Engineer: The target is the N-terminal domain-containing protein of a TrmB transcription regulator from unclassified Chloroflexota, possibly one domain of a longer protein.
Target sequence: MSSQVLQADAMRNSKVRPWTFLTYHGRVLVYLVKHPQATCREIAQEAGVTERAIQKVIHDLIADGYIIRQKVGRGNNYQIHPELPMRHRMEREHAVGDLIRALG
The starting binder is a nanobody of 116 residues, whose three binding loops are CDR1, CDR2 and CDR3.
Starting binder sequence: EVQLVESGGGLVQAGGSLRLSCAASGSISSILSMGWYRQAPGKQRVVVASINDDGNTFYSNSVKGRFTISRDNAKNTVYLQMNSLKPEDTAVYYCWLFTGNYRLYWGQGTQVTVSS

The two are predicted to dock like this:
Amino acid sequence: MSSQVLQADAMRNSKVRPWTFLTYHGRVLVYLVKHPQATCREIAQEAGVTERAIQKVIHDLIADGYIIRQKVGRGNNYQIHPELPMRHRMEREHAVGDLIRALG
Amino acid sequence: EVQLVESGGGLVQAGGSLRLSCAASGSISSILSMGWYRQAPGKQRVVVASINDDGNTFYSNSVKGRFTISRDNAKNTVYLQMNSLKPEDTAVYYCWLFTGNYRLYWGQGTQVTVSS
Repeated sequence: MSSQVLQADAMRNSKVRPWTFLTYHGRVLVYLVKHPQATCREIAQEAGVTERAIQKVIHDLIADGYIIRQKVGRGNNYQIHPELPMRHRMEREHAVGDLIRALG
Repeated sequence: EVQLVESGGGLVQAGGSLRLSCAASGSISSILSMGWYRQAPGKQRVVVASINDDGNTFYSNSVKGRFTISRDNAKNTVYLQMNSLKPEDTAVYYCWLFTGNYRLYWGQGTQVTVSS
């Protein structure tokens, strides 16, 4: 569960505004390492968000070059670039592979 | 403890070819992927190519059609065949390896210099 935007349903229960350590981008990236043929439906169900939200996250990850989507039969296979640095300047000395090692 | 040793870099004229090798040694549980990135002085890391455990490859747009990645599983070695080299390809090339238990290893880098 990420910060404000992807937690719109949690904001409707106004007693709690939970935060998480990872955005959905980080969670989906780590999830796809272990489940490289997961469908958007499966990811959305696991993450507790809509399929449209997962499609946007995957689009962002592909557009910035963090994952590759390849067709395999009727589905997809995802690969990640573990050699790429993290996006934020506070984290950039670490590669994506370091994130995966910590959470994988 | 995995060690990566690159070789094959050097000075080459534009239009020429080089073949980089990266041999992995040590206690390797399994390999998820191997690949190369490059970095020129003062510039950010640039993805070059990778190959995963099912043999699928990736190439950045700047090298697609000119570079070929391959691996020899018996030797735990990845190769980068670089053809039609351009001065823009000048950089230090780093090999990397990502294992099944999610450990990332880096080589020390090999200099490739392409003169016009």
Where does it sit?

Analyst: Numbering is sequential along each chain. The site centres on the target's loop from His81 to Pro85, flanked by strand residues such as Ile68 and helix residues including Val33, Lys34, Gly97, Ile100 and Arg101. It is largely nonpolar, with positive charge at one edge. In the starting model, the binder's CDR3 covers the loop and helices, Phe58 in CDR2 packs on target Ile68 and His81, and framework Arg45, Val47 and Trp106 rest on target residues 83 to 85 and Ala95. All of this, structures and binding verdicts alike, is computed; nothing has been measured.

Engineer: The first trial puts histidine in place of Trp96, in CDR3. What happens?

Analyst: The mutant is predicted to bind much more weakly, so the start remains the best design so far. Trp96 packs on the target's Pro82 and Glu83; with His96, the model can't place the binder reliably. A likely reason is that histidine is smaller and more polar, offering less nonpolar surface to Pro82.

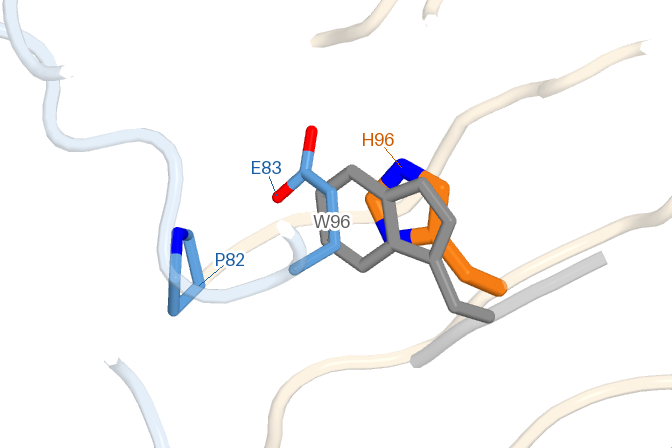
Histidine in place of Trp96, with the old side chain in gray, the new one in orange and target residues Pro82 and Glu83 in blue. Dashes in these pictures mark polar contacts in a single prediction; the text goes by what most predictions agree on, which may be fewer bonds.

Engineer: Next, leucine in place of Phe98, also in CDR3?

Analyst: Predicted binding is weaker, and the mutation is dropped. Phe98 packs on the target's Pro82, Gly97 and Ile100, whereas the leucine variant has no dependable pose. Leucine is nonpolar too, so the missing aromatic ring is the probable loss.

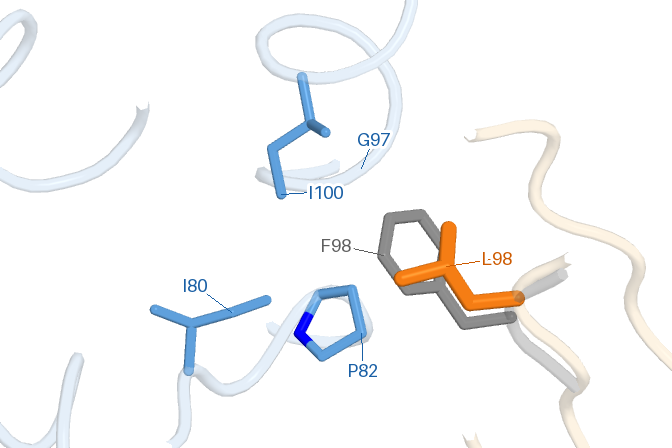
Leucine in place of Phe98, with target residues Ile80, Pro82, Gly97 and Ile100.

Engineer: And in CDR2, threonine in place of Asn56?

Analyst: Predicted binding is about the same, so the start stays. Asn56 hydrogen-bonds to target Gln70; Thr56 gives that up and only grazes Gln79. The lost bond was probably worth little here.

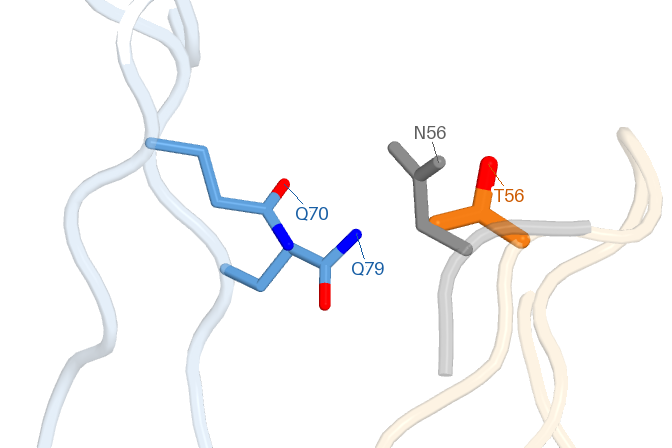
Threonine in place of Asn56, with target residues Gln70 and Gln79.

Engineer: Back in CDR3, what does arginine in place of Tyr102 do?

Analyst: It is predicted to weaken binding greatly, and it isn't kept. Tyr102 packs on the target's Val33, Lys34, Ile100, Arg101 and Gly104. No credible pose survives the change, perhaps because arginine brings positive charge close to Lys34 and Arg101.

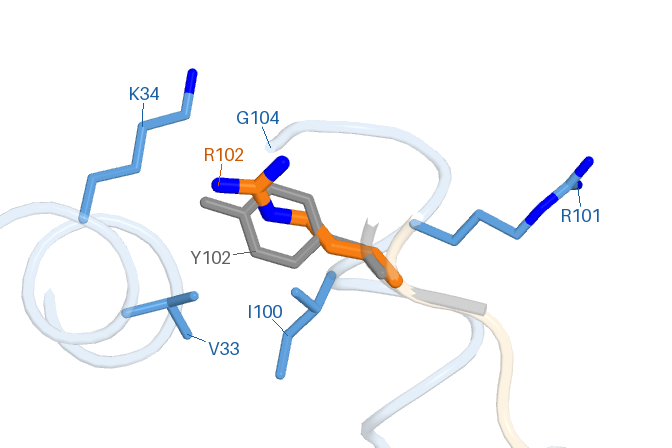
Arginine in place of Tyr102, with target residues Val33, Lys34, Ile100, Arg101 and Gly104.

Engineer: How about histidine in place of Thr57, in CDR2?

Analyst: Predicted binding hardly changes, and the start is retained. Thr57 has no steady contact with the target, and His57 manages only a marginal one with Gln70. With so little contact either way, a flat result is unsurprising.

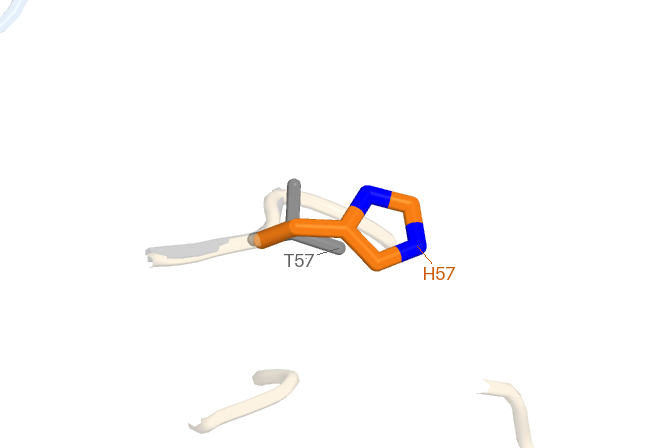
Histidine in place of Thr57, with no target residue close enough to be drawn.

Engineer: The next trial pairs two CDR3 mutations: tyrosine in place of Trp96 and tryptophan in place of Tyr102.

Analyst: Together they are predicted to bind much more weakly, so neither is carried forward. Trp96 had covered target Pro82 and Glu83, and Tyr102 the patch from Val33 to Gly104, but the variant's pose is unreliable. Both new residues are aromatic, so losing aromaticity can't be the reason. The contacts don't show which swap does the harm.

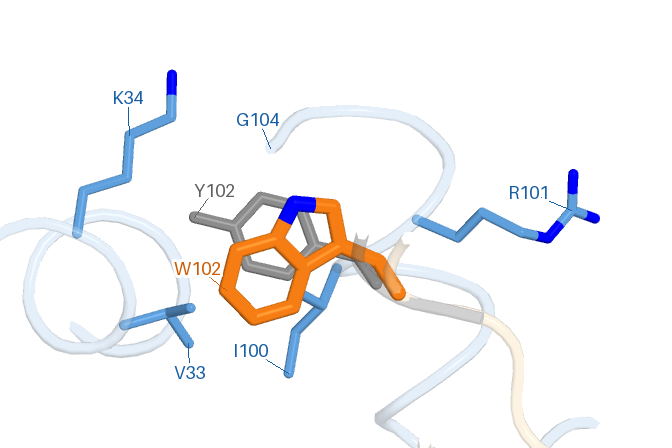
Tryptophan in place of Tyr102, with target residues Val33, Lys34, Ile100, Arg101 and Gly104.

Engineer: Binder Arg103 sits near the target's Arg101. What if alanine takes its place?

Analyst: The prediction is roughly level, so Arg103 stays. Arg103 packs on target Arg101 despite the like charge; Ala103 scarcely reaches it, and neighbouring Tyr102 loses its contact with Lys34. Relief from repulsion may offset the lost packing.

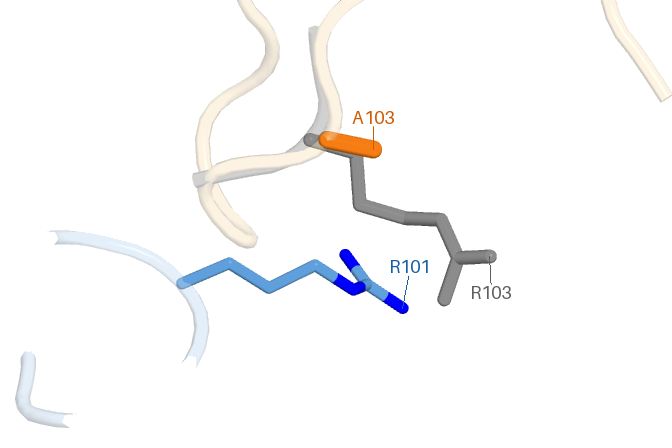
Alanine in place of Arg103, with target residue Arg101.

Engineer: Position 98 again: tryptophan in place of Phe98?

Analyst: This one is predicted to bind more tightly and becomes the best design so far. Trp98 packs on the target's Pro82 and Ile100, while contact with Gly97 passes to the binder's Leu104. Tryptophan's larger aromatic surface probably suits this nonpolar patch.

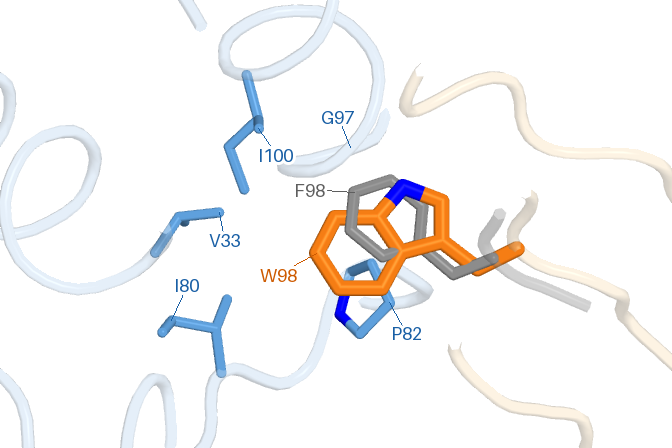
Tryptophan in place of Phe98, with target residues Val33, Ile80, Pro82, Gly97 and Ile100.

Engineer: With Trp98 kept, the next trial has tyrosine in place of Ser33, in CDR1, and glutamate in place of Asn101, in CDR3.

Analyst: Predicted binding is stronger again, and both mutations carry forward. Ser33 made no steady contact. Tyr33 packs on the target's Gln79, Ile80 and Pro82, and its side chain hydrogen-bonds to the backbone of Ile80. At 101, the binder's backbone keeps its hydrogen bond to target Arg101. Elsewhere, Asn52 gains a hydrogen bond to Gln79 and Trp98 gains contacts with Ile80 and Gly97, while Val47 loses His81. Tyr33 adds the most visible contacts, but this trial can't divide the credit.

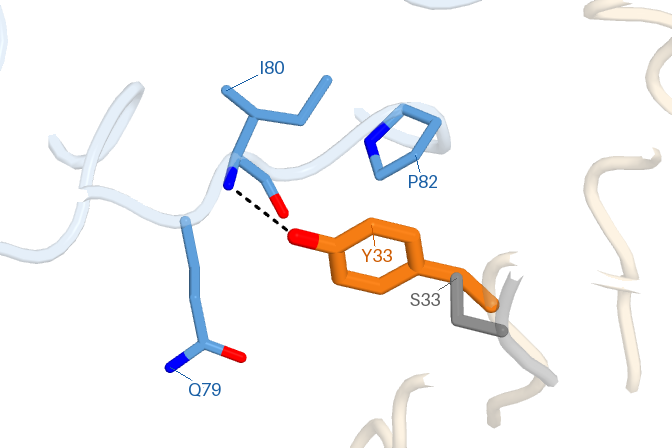
Tyrosine in place of Ser33, with target residues Gln79, Ile80 and Pro82.

Engineer: Now serine in place of Tyr33 together with phenylalanine in place of Trp98, so both positions return to their starting residues while Glu101 stays?

Analyst: The pair is predicted to bind more weakly, so Tyr33 and Trp98 remain. Ser33 only brushes target Pro82. Phe98 keeps Pro82, Gly97 and Ile100 but gives up Val33 and Ile80. Asn52's hydrogen bond to Gln79 and Leu104's contact with Gly97 also go, and new contacts from Tyr37 to Glu83 and Val47 to His81 don't make up for it. Less aromatic surface is the likely common thread.

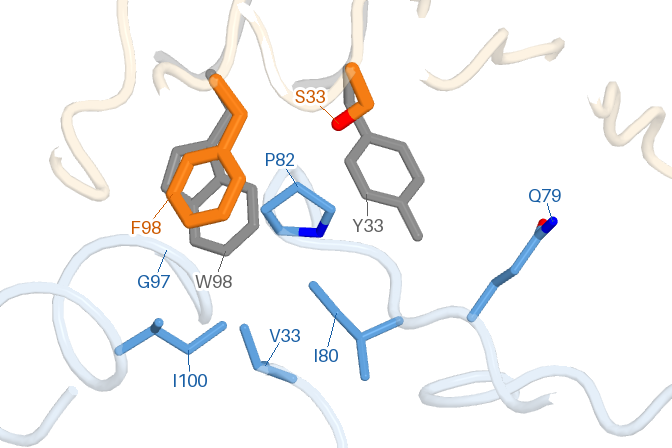
Serine in place of Tyr33 and phenylalanine in place of Trp98, with target residues Val33, Gln79, Ile80, Pro82, Gly97 and Ile100.

Engineer: Histidine in place of Arg103, with tryptophan in place of Leu104?

Analyst: Predicted binding is much weaker, and the best design so far stands. Arg103 had packed on target Arg101, and Leu104 on Pro82 and Gly97; the variant yields no pose worth trusting. Tryptophan may be too large for leucine's place, but the two mutations aren't separated.

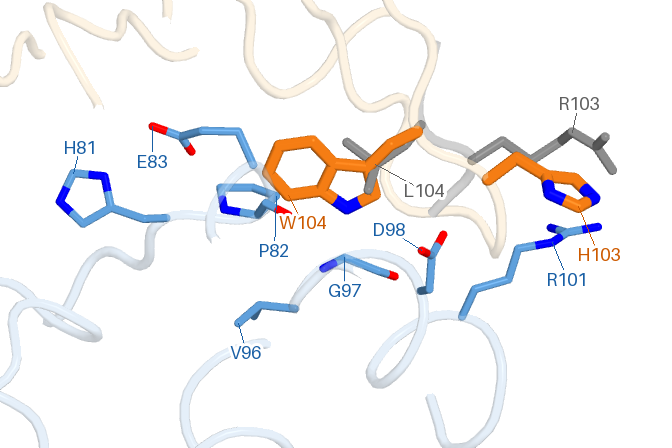
Tryptophan in place of Leu104 and histidine in place of Arg103, laid onto the earlier design's pose, with nearby target residues including Pro82, Gly97 and Arg101.

Engineer: Then glutamate in place of Tyr33 and phenylalanine in place of Tyr102?

Analyst: This pair is predicted to bind much more weakly and is set aside. The binder shifts on the target: Glu33 has only a faint contact with Ile80, and Asn52 loses its hydrogen bond to Gln79. Phe102 still packs on Val33, Ile100, Arg101 and Gly104. A charged side chain probably suits the nonpolar surface near Ile80 poorly, though phenylalanine's share is unknown.

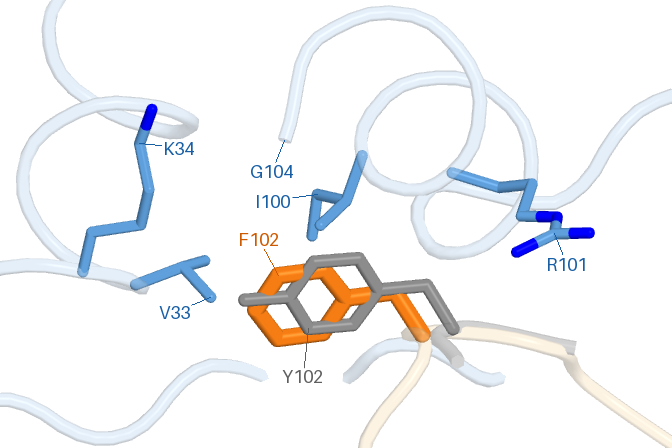
Phenylalanine in place of Tyr102, with target residues Val33, Lys34, Ile100, Arg101 and Gly104.

Engineer: What does valine in place of Tyr33 do on its own?

Analyst: Predicted binding is weaker, so Tyr33 stays, and here position 33 is isolated. Val33 of the binder makes no steady contact with the target. Asn52's hydrogen bond to Gln79 disappears, as do Trp98's contacts with Ile80 and Gly97. Valine is nonpolar but small, so it seems unable to replace the tyrosine's reach.

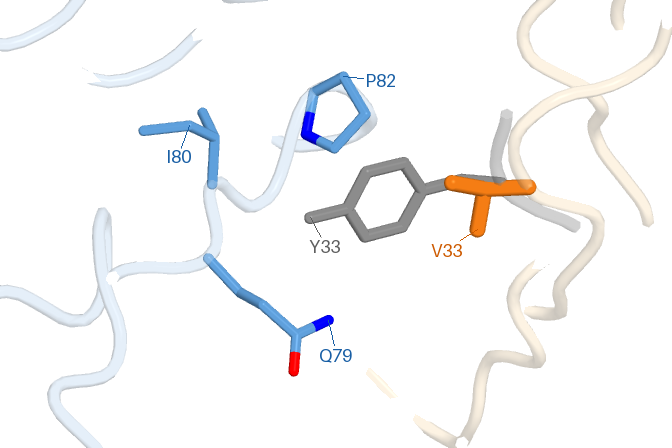
Valine in place of Tyr33, with target residues Gln79, Ile80 and Pro82.

Engineer: Two neighbours in CDR2 next: aspartate in place of Asn56 and isoleucine in place of Thr57.

Analyst: The double mutant is predicted to bind more tightly, and it becomes the best design so far. Asn56 had only slight contact with target Asn77 and Gln79; Asp56 hydrogen-bonds to Asn77 and packs on Gln79. Ile57 just touches Gln79, and Asn52 loses its hydrogen bond there. The new polar contact at 56 is a plausible source of the gain, but isoleucine's part isn't tested separately.

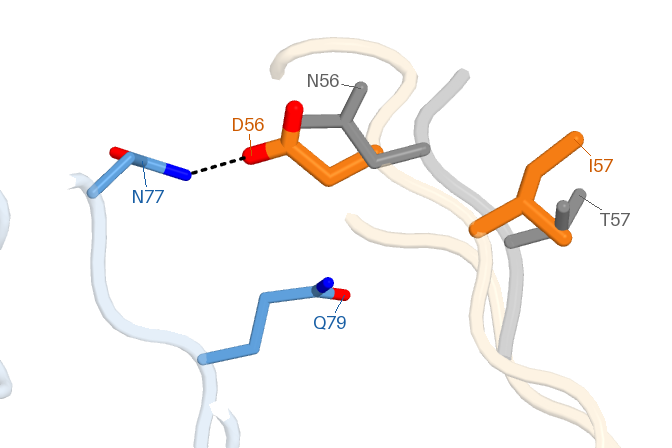
Aspartate in place of Asn56 and isoleucine in place of Thr57, with target residues Asn77 and Gln79.

Engineer: On that design, lysine in place of Asn52 and valine in place of Leu104?

Analyst: Predicted binding is much weaker, and neither is kept. Asn52 had little contact left to lose, just a light touch on Gln79, while Leu104 packs on the target's Pro82 and Gly97. The model no longer settles on a clear pose. Valine's shorter side chain may fill that spot less well, but lysine could also contribute.

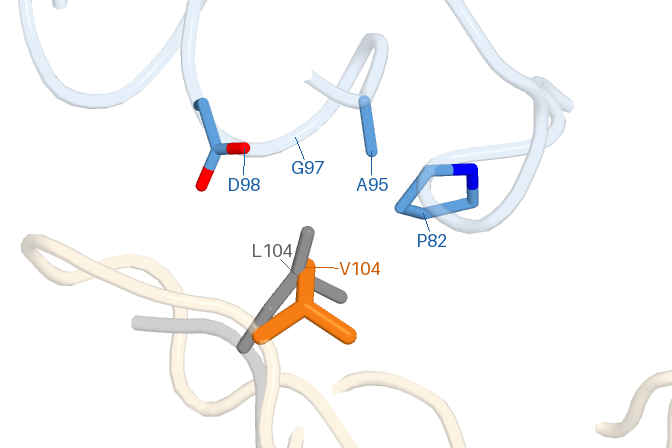
Valine in place of Leu104, laid onto the earlier design's pose, with target residues Pro82, Ala95, Gly97 and Asp98.

Engineer: And threonine in place of Tyr33 with isoleucine in place of Leu104?

Analyst: That is predicted to bind much more weakly, so both original residues stay. The contacts of Tyr33 with Gln79, Ile80 and Pro82, and of Leu104 with Pro82 and Gly97, can't be traced in a variant without a firm pose. Threonine lacks the aromatic ring, a likely part of the loss; isoleucine's effect is unresolved.

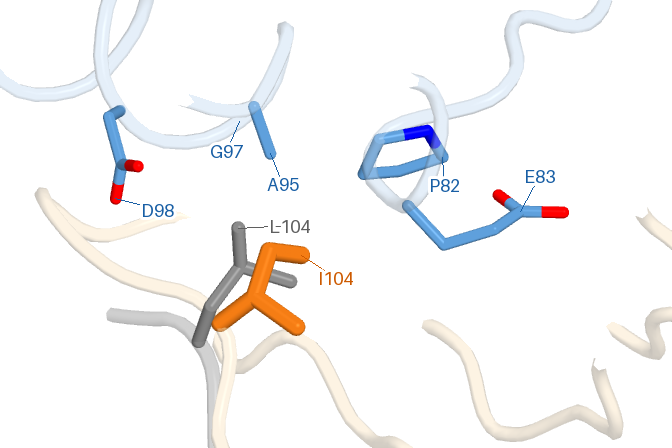
Isoleucine in place of Leu104, laid onto the earlier design's pose, with target residues Pro82, Glu83, Ala95, Gly97 and Asp98.

Engineer: Tyrosine in place of Arg103, alone?

Analyst: Predicted binding drops sharply, and Arg103 is retained. Tyrosine removes the like charge beside target Arg101, just as alanine did, yet the pose becomes uncertain. Charge relief alone is therefore not enough; the bulky ring may fit badly, though the contacts can't confirm it.

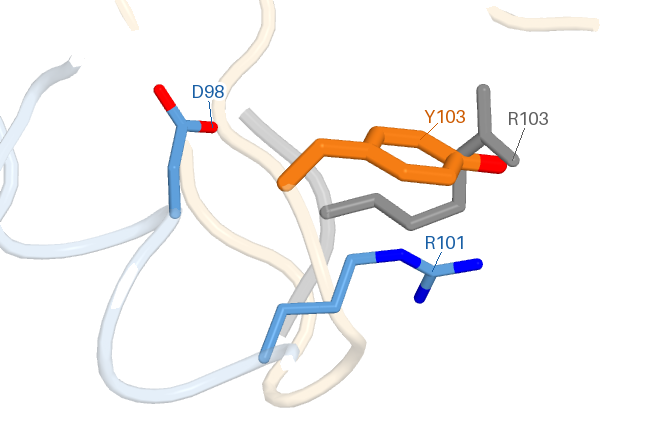
Tyrosine in place of Arg103, laid onto the earlier design's pose, with target residues Asp98 and Arg101.

Engineer: Leucine in place of Ile57, with threonine in place of Tyr102?

Analyst: The pair is predicted to bind far more weakly and isn't adopted. Ile57 barely meets Gln79, but Tyr102 packs on Val33, Lys34, Ile100, Arg101 and Gly104 of the target. No solid pose remains. Losing the aromatic ring at 102 is the likelier cause, although leucine isn't cleared.

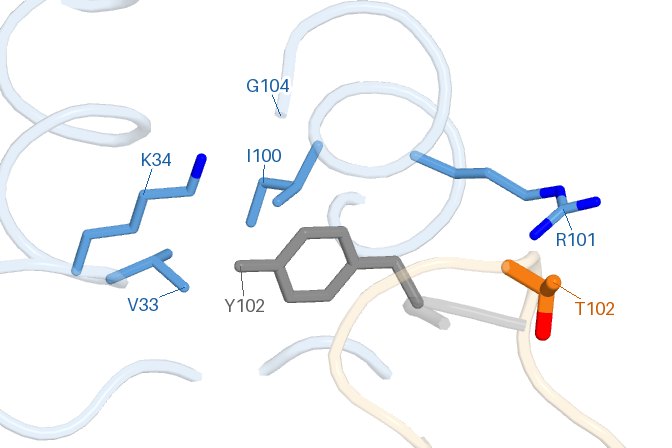
Threonine in place of Tyr102, laid onto the earlier design's pose, with target residues Val33, Lys34, Ile100, Arg101 and Gly104.

Engineer: Phenylalanine in place of Asn52, with methionine in place of Trp98?

Analyst: Predicted binding is much weaker, and the pair is rejected. Trp98 packs on the target's Val33, Ile80, Pro82, Gly97 and Ile100, and its side chain hydrogen-bonds to the backbone of Gly97. The variant has no convincing pose. Methionine is nonpolar but not aromatic, which may matter, while the effect of Phe52 is unknown.

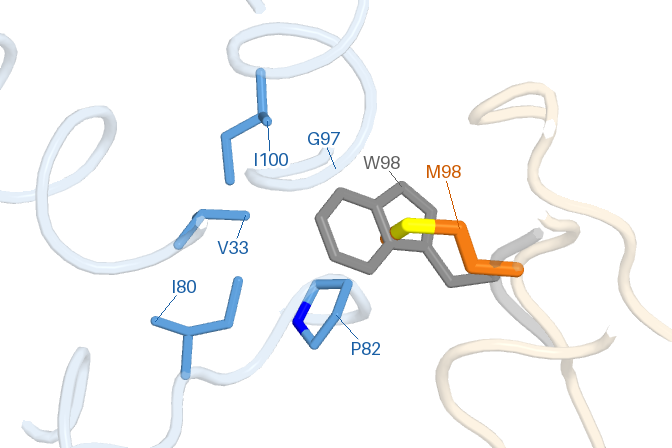
Methionine in place of Trp98, laid onto the earlier design's pose, with target residues Val33, Ile80, Pro82, Gly97 and Ile100.

Engineer: Which design ends up best?

Analyst: The one with Tyr33, Asp56, Ile57, Trp98 and Glu101. It is predicted to bind much more tightly than the start, with a confidently modelled interface.
Final binder sequence: EVQLVESGGGLVQAGGSLRLSCAASGSISSILYMGWYRQAPGKQRVVVASINDDGDIFYSNSVKGRFTISRDNAKNTVYLQMNSLKPEDTAVYYCWLWTGEYRLYWGQGTQVTVSS

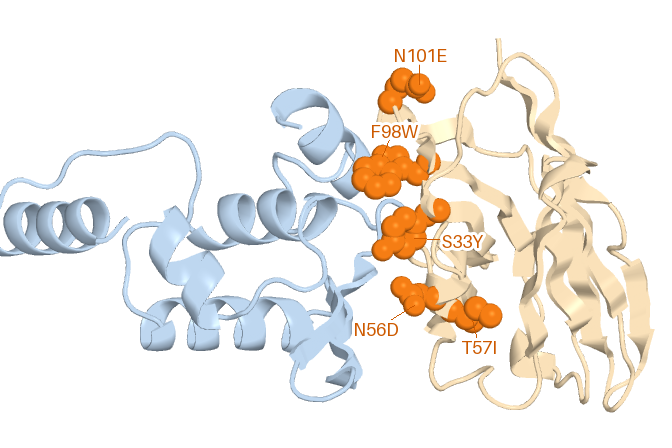
The whole final complex, with the target in pale blue, the binder in pale orange and the side chains that differ from the start as orange spheres.

Engineer: So what does this target want from a binder?

Analyst: The predictions favor broad aromatic side chains over its nonpolar surface. At 98, tryptophan ranks above phenylalanine, and leucine below both. Trp96 belongs over Pro82 and Glu83, where histidine does much worse. Tyr33 suits Gln79, Ile80 and Pro82; valine alone is weaker, and serine, threonine and glutamate all appear in weaker pairs. Tyr102 is best left alone: arginine is clearly unfavorable beside Lys34 and Arg101, while tryptophan, phenylalanine and threonine were tried only in pairs.

Leu104 also looks worth keeping, since every pair that replaces it is much weaker, though none isolates it. At 103, arginine or a small alanine is tolerated, but tyrosine is not. Near Asn77 and Gln79, a polar residue at 56 fits, with aspartate favored alongside Ile57. Glu101 came in with Tyr33, so its own value is open. Arg45, Val47, Phe58 and Trp106 also touch the target but were never varied, so their importance is untested. Above all, avoid trading the central aromatics for small or charged side chains, or adding positive charge near Lys34 and Arg101.